The target is a DUF2958 domain-containing protein.

Target sequence: MKLLPKKTREELPPLYSQDGKGGKQVAYVKLFTPDSNFTYWITEGGPIQDEQGKVVDFHLFALVEGFTRELGYVSLNELEEVLGPMGLPIERDLYWKPKTLAEIAPELFKDE

Starting nanobody binder, numbered sequentially along its chain: QVQLVESGGGLVQPGGSLRLSCAASGFNIKYYPMNWVRQPPGKGLEWVSDINSAGTITTYADSVEGRFTIIRDNDKKMVYLQMTSLKTEDTAVYYCARGLSVLFPGITPDLLRYEGQGTQVTVSS

Backbone model:
């Protein structure tokens, strides 16, 4: 099973398209480590091309919970290679329903 | 639009000190970890330090630990790099960048967002 199927990747808003929206950004995908405490709520994604125009990665914008709860970019290639302490790969929450970042982490966006 | 403006670089002798500044605009810095990354002459990017969004956790590359201090002021939308005991190998263009700490699974320094022109630090006798 692919972590992020092609149809799912194509339906994400493009990278940078929700800049400035803060907590109003919508997370359409939730990824998680089944054998540790990391969660990735994905709001945007886009292909990354090399100098010849070949797609070599897919970058995502996410709210990430782990040591702390932070916004940032992650690589799909890198996420597909992550194994947790029990050797388990990252999984996609198949029951996830889109929510805003403010709904997920209201404390982070309360000054909005 | 998102902007990061680095400043405070210059020419300094070995053993000297500098404080770099990074001014952020167009986004709320308090939501993001912030990083310093440098590019030595003729070489690729080298991660230097990061600080989490709350400013409570800092990390450093082995080559700068004990000499450099990363600081943030979220109210003023500023990030700083206090550099001491500078060495010639610290010569580089320094960039600030927003992005997740390399301590997070699946995060590498090439995922950082570079929004500014950088500031040149030259350490030479």
């Amino acid at each position: 099973m692919k972590l992020l199927p092609k149809k799912t990747r194509e339906e994400l808003p493009p990278l940078y398209s929700q800049d400035g929206k803060g907590g109003k950004q919508v997370a359409y995908v939730k990824l998680f480590t089944p054998d540790s405490n990391f969660t990735y709520w994905i709001t945007e994604g886009g292909p990354i091309q090399d100098e010849q125009g070949k797609v070599v990665d897919f970058h995502l914008f996410a709210l990430v919970e782990g040591f702390t709860r932070e916004l940032g970019y992650v690589s799909l290639n890198e996420l597909e290679e992550v194994l947790g302490p029990m050797g388990l790969p990252i999984e996609r929450d198949l029951y996830w329903k889109p929510k805003t970042l403010a709904e997920i982490a209201p404390e982070l966006f309360k000054d909005e | 639009q998102v902007q990061l403006v680095e400043s405070g670089g210059g020419l300094v002798q070995p053993g000297g000190s500098l404080r770099l500044s990074c001014a952020a605009s167009g986004f709320n810095i308090k939501y993001y970890p912030m990083n310093w990354v440098r590019q030595p002459p003729g070489k690729g990017l080298e991660w230097v330090s990061d600080i989490n969004s709350a400013g409570t956790i800092t990390t450093y590359a082995d080559s700068v630990e004990g000499r450099f201090t990363i600081i943030r002021d979220n109210d003023k939308k500023m990030v700083y790099l206090q550099m001491t005991s500078l060495k010639t190998e610290d010569t580089a263009v320094y960039y600030c960048a927003r992005g997740l700490s390399v301590l997070f699974p699946g995060i590498t320094p090439d995922l950082l967002r570079y929004e500014g022109q950088g500031t040149q630090v030259t350490v030479s006798s």

All structures and outcomes here are computed predictions, plausible but untested by experiment.

## Mutant 1

What does Y32P+F104L do to the starting binder?

Result: The modelled interaction gets weaker. Originally, binder Y32 rests against target F61 and L71, and binder F104 against target V64 and F67. The mutant cannot be placed reliably, so its contacts are unknown. Losing either aromatic ring may matter, as may proline's constraint on the backbone.

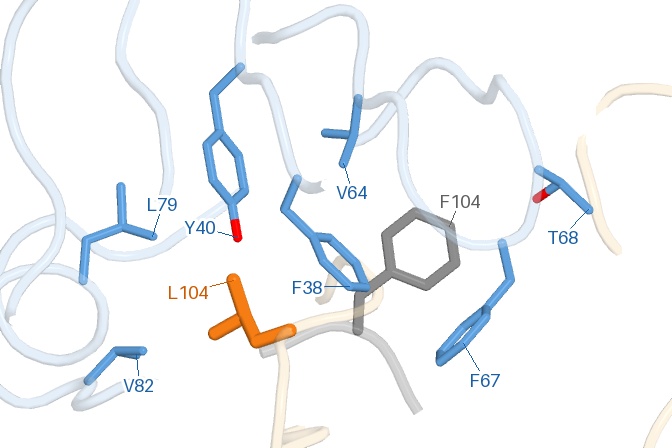
F104L near target F38, V64 and F67, with the old side chain in gray, the new one in orange and target residues in blue. Only one of the repeated predictions is pictured each time, with dashes for its possible hydrogen bonds; the discussion ignores those that don't recur across predictions.

## Mutant 2

How does the starting binder respond to G106I+T108S?

Result: The predicted effect is negative. Binder G106 only grazes target S75, E78 and V82, and binder T108 grazes E78. No dependable binding geometry emerges after the change. Isoleucine may need room that glycine does not, but its effect is not isolated.

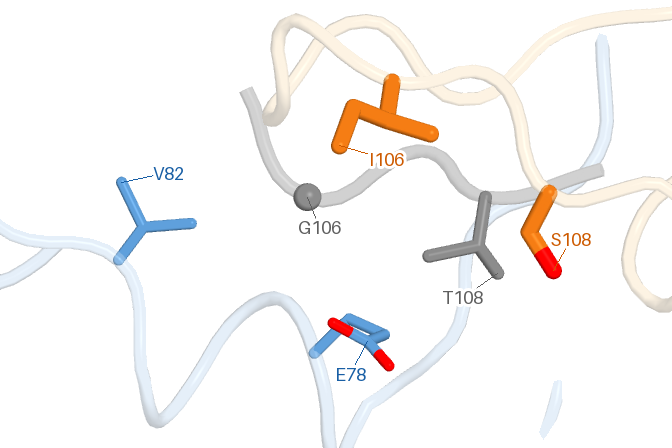
G106I+T108S, overlaid on the earlier design's pose, with target E78 and V82.

## Mutant 3

What happens with Y32K+L100M?

Result: The calculation disfavors the pair. Lysine puts a charge where the binder's ring meets target F61 and L71, while flexible methionine replaces a leucine nestled among target V64, E70, L71 and G72. Either could spoil the fit, but the mutant's position is too uncertain to tell.

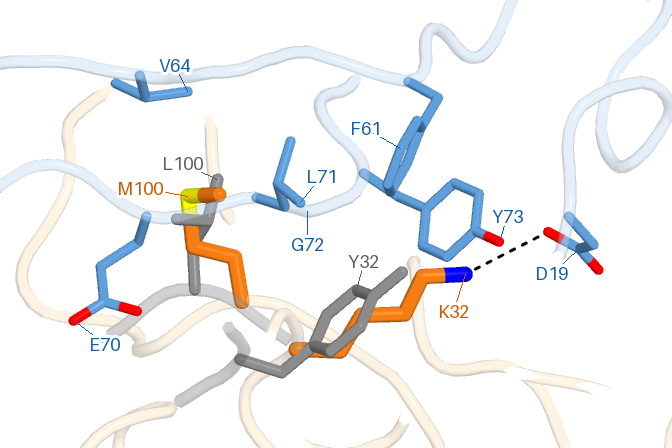
Y32K+L100M among target F61, V64, E70, L71 and G72.

## Mutant 4

Does F27P make a difference?

Result: The modelled interaction is essentially unchanged. Neither residue at binder position 27 touches the target consistently. Elsewhere, binder L103 loses its contact with target F67, at no evident cost. The starting binder remains the current lead.

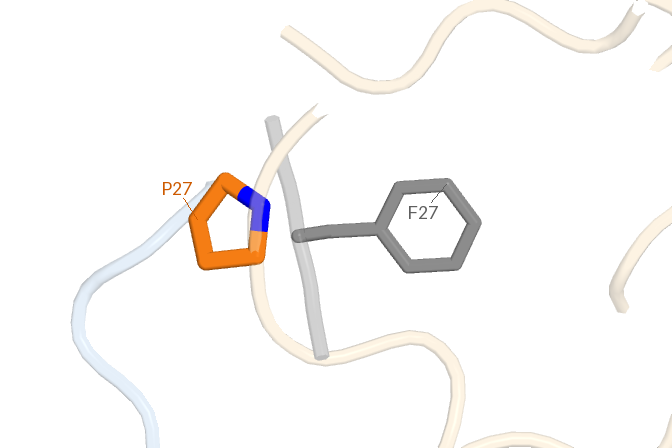
F27P, with no target residue near enough to draw.

## Mutant 5

What does Y32K do alone?

Result: It weakens the modelled interaction. The mutant has no convincing placement on the target, even with binder L100 intact. A likely reason is that nonpolar target F61 and L71 suit an aromatic ring better than a flexible, charged chain.

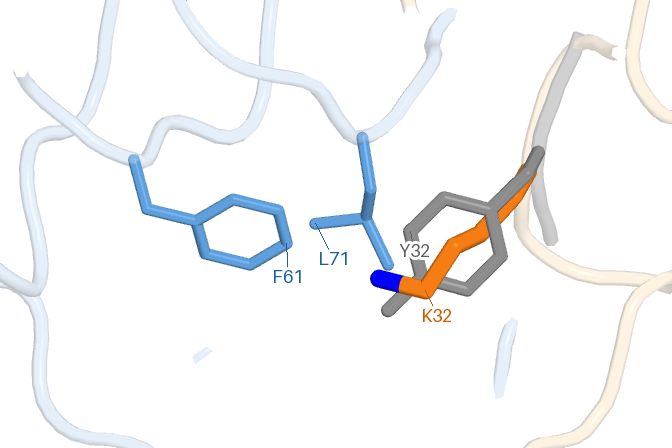
Y32K beside target F61 and L71.

## Mutant 6

How does Y32D+I57V fare?

Result: This mutant is disfavored by the calculation. Its contacts cannot be assigned with confidence. Since binder I57 only brushes target T68, suspicion falls on the short, charged aspartate replacing the ring against target F61 and L71, though the pair does not prove this.

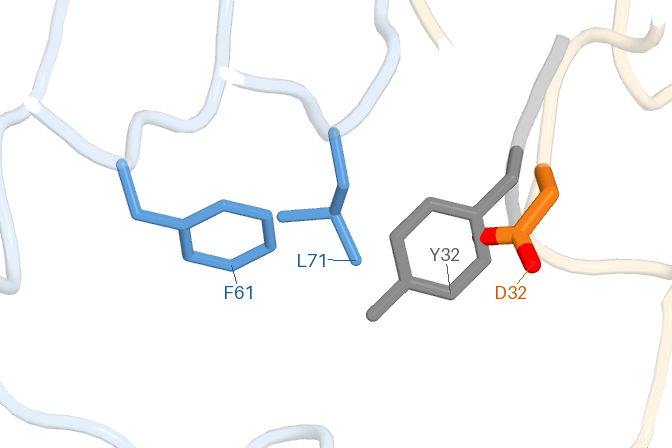
Y32D with target F61 and L71.

## Mutant 7

What follows from Y31D?

Result: The predicted effect is negative. Binder Y31 lies against target L71 and F109, hydrogen-bonds to target E112 and pairs its backbone with that of L71. With aspartate, the model finds no trustworthy arrangement. Lost nonpolar surface and repulsion from E112 are both plausible causes.

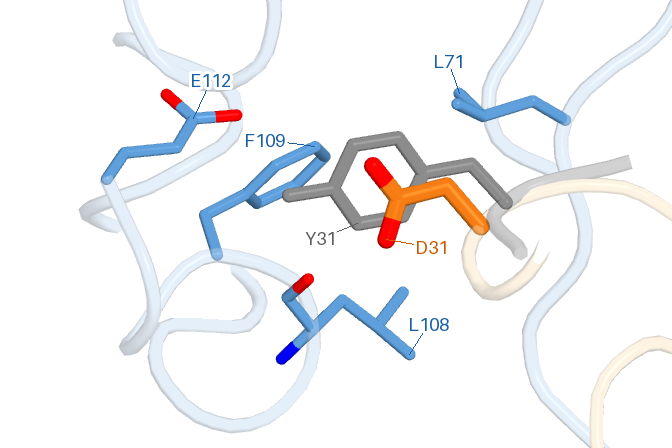
Y31D near target L71, L108, F109 and E112.

## Mutant 8

What is the effect of Y31I+T108H?

Result: The modelled interaction gets stronger, and this mutant becomes the current lead. Binder I31 gives up the hydrogen bonds of Y31 but touches target L108 as well as L71 and F109, a hydrophobic patch that should suit isoleucine. Binder H108 settles against target E78, which threonine hardly reaches.

Binder G106 also gains a backbone-to-backbone hydrogen bond with target S75, and binder L111 meets target Y73. Either substitution, or both, could supply the benefit.

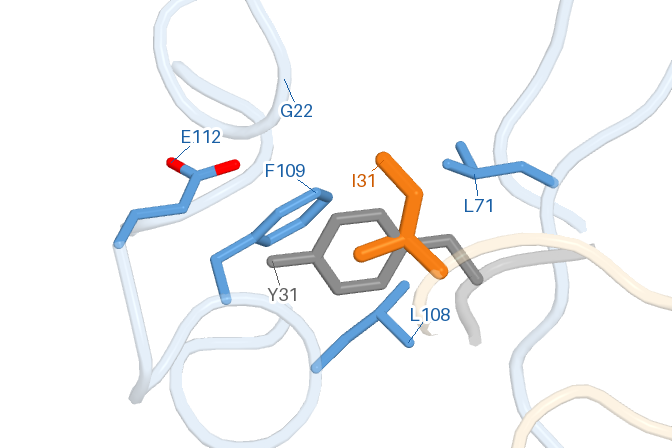
Y31I with target G22, L71, L108, F109 and E112.

## Mutant 9

How does I31R+L100A compare with the current lead?

Result: It is disfavored by the calculation. Binder R31 retains the contacts of isoleucine, adding a salt bridge to target E112 and a hydrogen bond to the backbone of target L108. Binder A100, however, reaches only target G72, losing V64, E70 and L71. That loss may outweigh the new polar bonds, or arginine may itself be costly beside a hydrophobic patch.

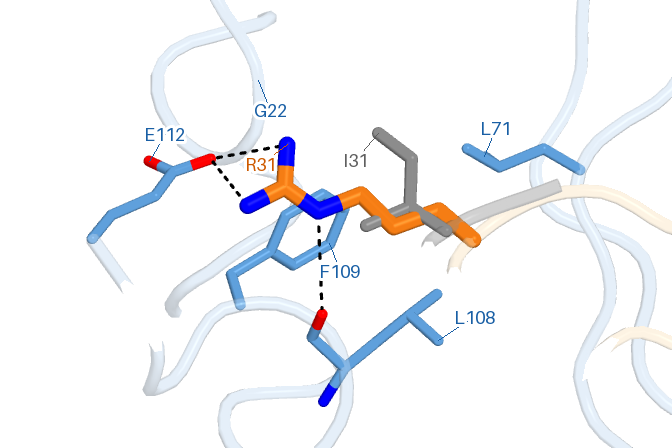
I31R near target L71, L108, F109 and E112.

## Mutant 10

What comes of G106I+R113N?

Result: The modelled interaction gets much weaker. In the current lead, binder R113 lies along target Y16 and Y73, hydrogen-bonds to Y73 and forms a salt bridge with target D19. Asparagine, shorter and neutral, probably cannot do the same, and isoleucine may disturb the backbone bond from binder G106 to target S75. The mutant lacks a reliable placement, so both explanations stay open.

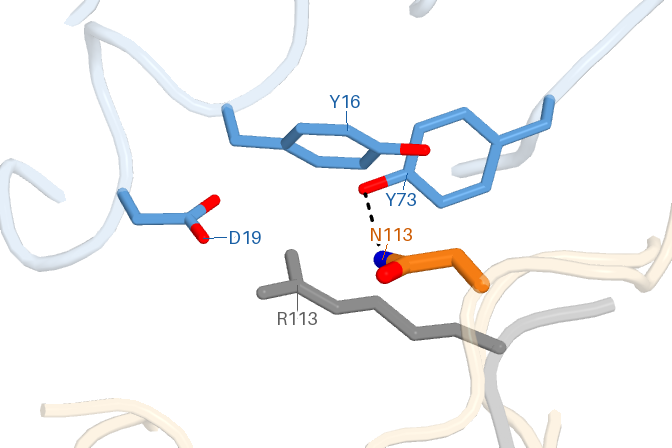
R113N beside target Y16, D19 and Y73.

## Mutant 11

Where does I31Y+P109I take the design?

Result: The predicted effect is negative. Binder Y31 regains its hydrogen bond to target E112 and touches target G22 and F109, but leaves L71 and L108. Binder position 109 has no consistent contact before or after. This hints that isoleucine fits the patch better, although removing proline could also loosen the binder's loop.

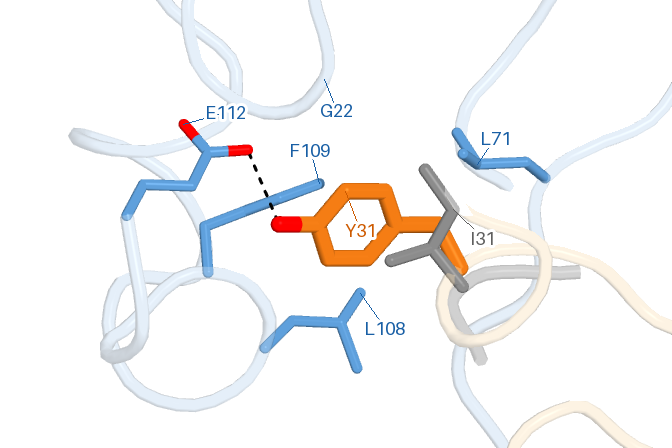
I31Y among target G22, L71, L108, F109 and E112.

## Mutant 12

What does the model make of Y32F+F104V?

Result: The calculation favors it, and both substitutions join the current lead. Binder F32 keeps the contacts with target F61 and L71, suggesting that the tyrosine hydroxyl is dispensable. Binder F104 touches target F38 and V64 in the preceding lead, whereas valine touches only F38. The contacts alone do not explain the gain.

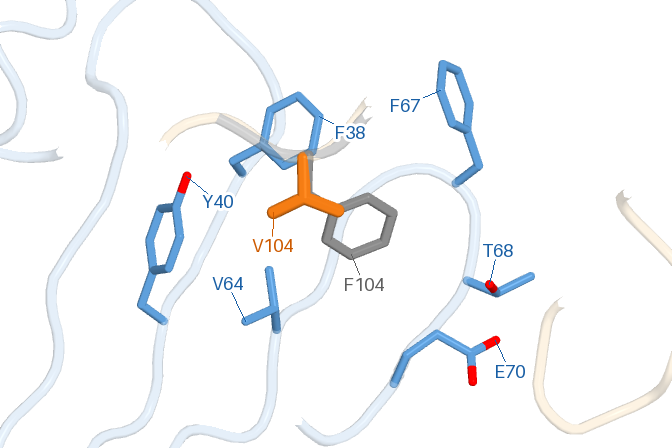
F104V near target F38, Y40, V64 and F67.

## Mutant 13

Does N28S matter?

Result: The modelled interaction weakens. Neither asparagine nor serine at binder position 28 holds a lasting contact here, and the only addition is binder K30 resting against target D111. The cause is not apparent from these contacts.

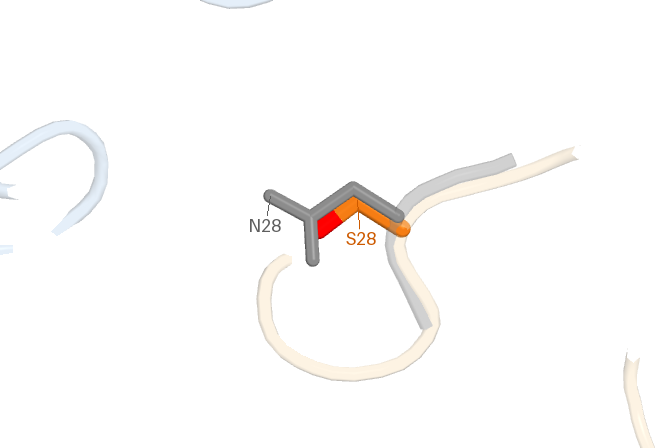
N28S, with no target residue within drawing distance.

## Mutant 14

How does the current lead respond to L100A+H108T?

Result: The predicted effect is strongly negative. Binder L100 covers target V64, E70, L71 and G72, while alanine merely skims G72 and Y73. Binder T108 loses histidine's contact with target E78.

Binder I31 also leaves target L108, binder V104 moves from target F38 to V64, and the backbone bond to target S75 disappears. A new contact between binder S101 and target E70 evidently does not compensate. The larger side chains may help hold the whole loop in place.

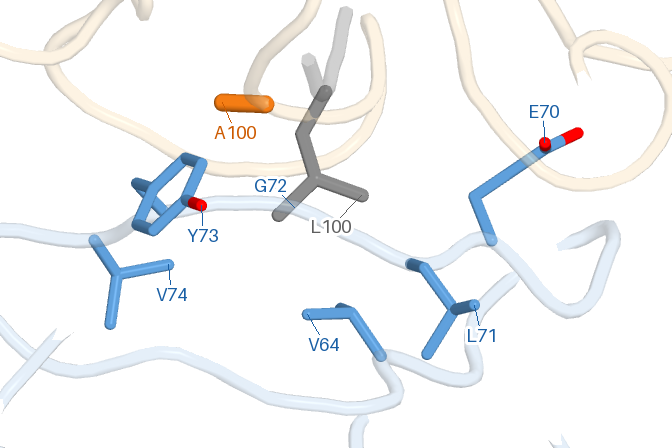
L100A with target V64, E70, L71, G72 and Y73.

## Mutant 15

What does F27P do in the current lead?

Result: The predicted effect is positive, so the substitution is carried forward. Binder P27 touches target G20, where phenylalanine has no regular partner. Binder N28 gains a hydrogen bond to target E112, and binder I31 adds contact with target E70 and backbone pairing with target L71. In exchange, the salt bridge from binder K30 to target D111 goes, as do the hydrogen bond from binder N52 to target E70 and the contact of binder L100 with target L71.

Proline may reshape the loop usefully. The same substitution is neutral in mutant 4, so its value appears to depend on the surrounding sequence.

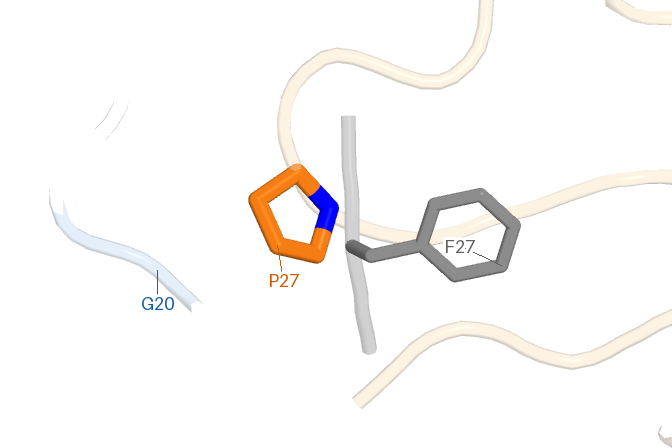
F27P next to target G20.

## Mutant 16

What happens with I31Y+P105G?

Result: The calculation strongly disfavors this mutant. Binder Y31 hydrogen-bonds to target E112 but abandons E70, L71 and L108. Binder P105 sits against target F38 and V82, its backbone hydrogen-bonded to target Y40, whereas glycine only brushes target E78.

The binder shifts, losing its links to target G20 and S75 despite gains that include a salt bridge from binder R98 to target D19. Glycine's flexibility may contribute.

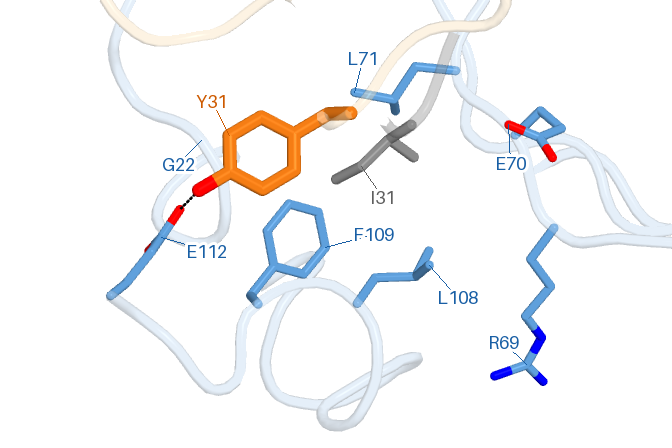
I31Y near target G22, E70, L71, L108, F109 and E112.

## Mutant 17

How does P27S+S53K fare?

Result: The modelled interaction becomes far weaker. Like serine, binder K53 hydrogen-bonds to target E70 through its backbone. It adds a salt bridge there, a hydrogen bond to the backbone of target R69 and contact with target L108. Yet binder S27 loses target G20, and the contacts that binder N28 and I31 gain in mutant 15 vanish. Undoing that loop arrangement may cost more than lysine offers.

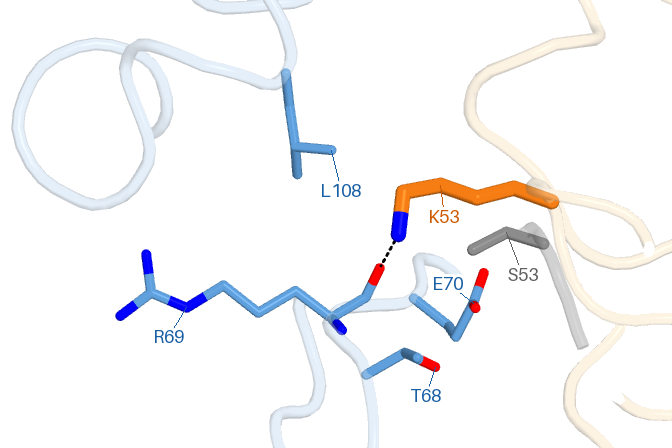
S53K beside target T68, R69, E70 and L108.

## Mutant 18

What about F32I+S53K?

Result: The predicted effect is large and negative. Binder K53 makes the same contacts as in mutant 17, but binder I32 loses target F61 and scarcely reaches L71, suggesting that hydrophobicity cannot replace the ring's shape. Binder P27 and N28 also part from target G20 and E112. Lysine, present in both mutants, may share the blame.

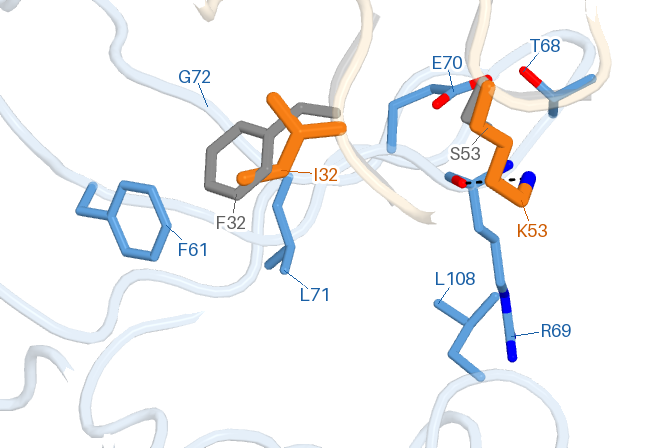
F32I+S53K with target F61, R69, E70, L71 and L108.

## Mutant 19

What is the effect of I31Y+V104F?

Result: The pair is heavily disfavored by the calculation. Binder Y31 keeps the hydrophobic patch this time, trading target E70 for E112, while binder F104 only grazes target F38. The backbone hydrogen bonds from binder P105 and G106 to target Y40 and S75 are lost, although salt bridges to target D19 and D111 return. The bulkier residues may fit poorly in this background, but their separate effects are unknown.

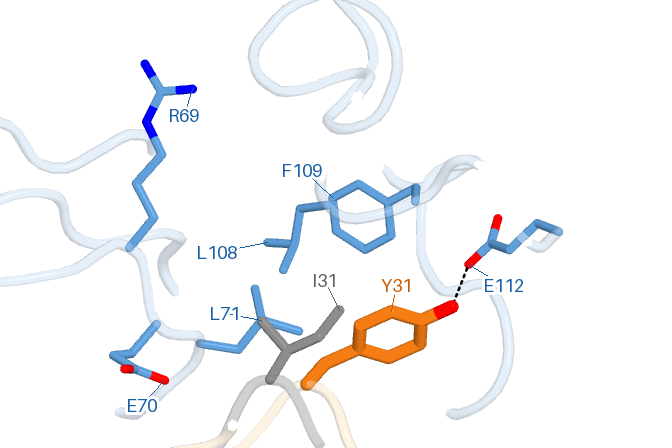
I31Y among target E70, L71, L108, F109 and E112.

## What this target wants

The best design is mutant 15, carrying F27P+Y31I+Y32F+F104V+T108H. Its modelled interaction is much stronger than the starting binder's, and its interface is predicted with confidence.

Final sequence: QVQLVESGGGLVQPGGSLRLSCAASGPNIKIFPMNWVRQPPGKGLEWVSDINSAGTITTYADSVEGRFTIIRDNDKKMVYLQMTSLKTEDTAVYYCARGLSVLVPGIHPDLLRYEGQGTQVTVSS

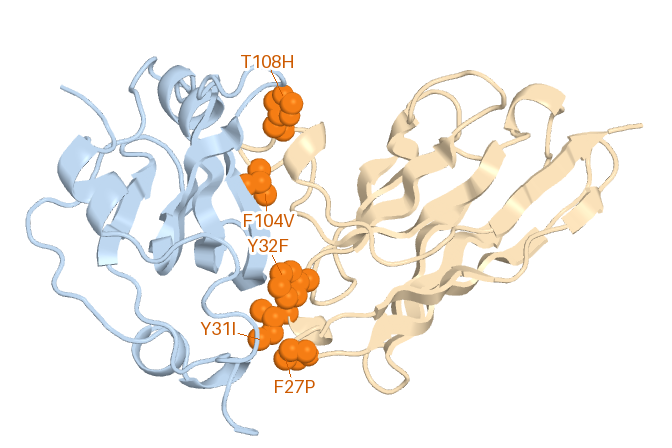
The final complex, with the target in pale blue, the binder in pale orange and side chains that differ from the start as orange spheres.

The predictions favor a closely fitted nonpolar core: binder I31 against target L71, L108 and F109, an aromatic ring at binder position 32 against target F61 and L71, and binder L100 across target V64, E70, G72 and Y73. Compact binder V104 and P105 cover target F38, and proline at binder position 27 helps once the other substitutions are present.

Around this core, the favored design has hydrogen bonds from binder N28 to target E112, from binder S53 to target E70, and from the backbones of binder P105 and G106 to target Y40 and S75. Binder H108 reaches target E78, and the long binder R113 lies along target Y16 and Y73. Many of these preferences rest on paired substitutions and remain tentative.

The predictions argue against charge at binder positions 31 and 32, shrinking L100 or R113, and replacing N28, S53, P105 or G106. Extra salt bridges are no guarantee of progress, since several disfavored mutants gain them while losing nonpolar contacts or backbone hydrogen bonds.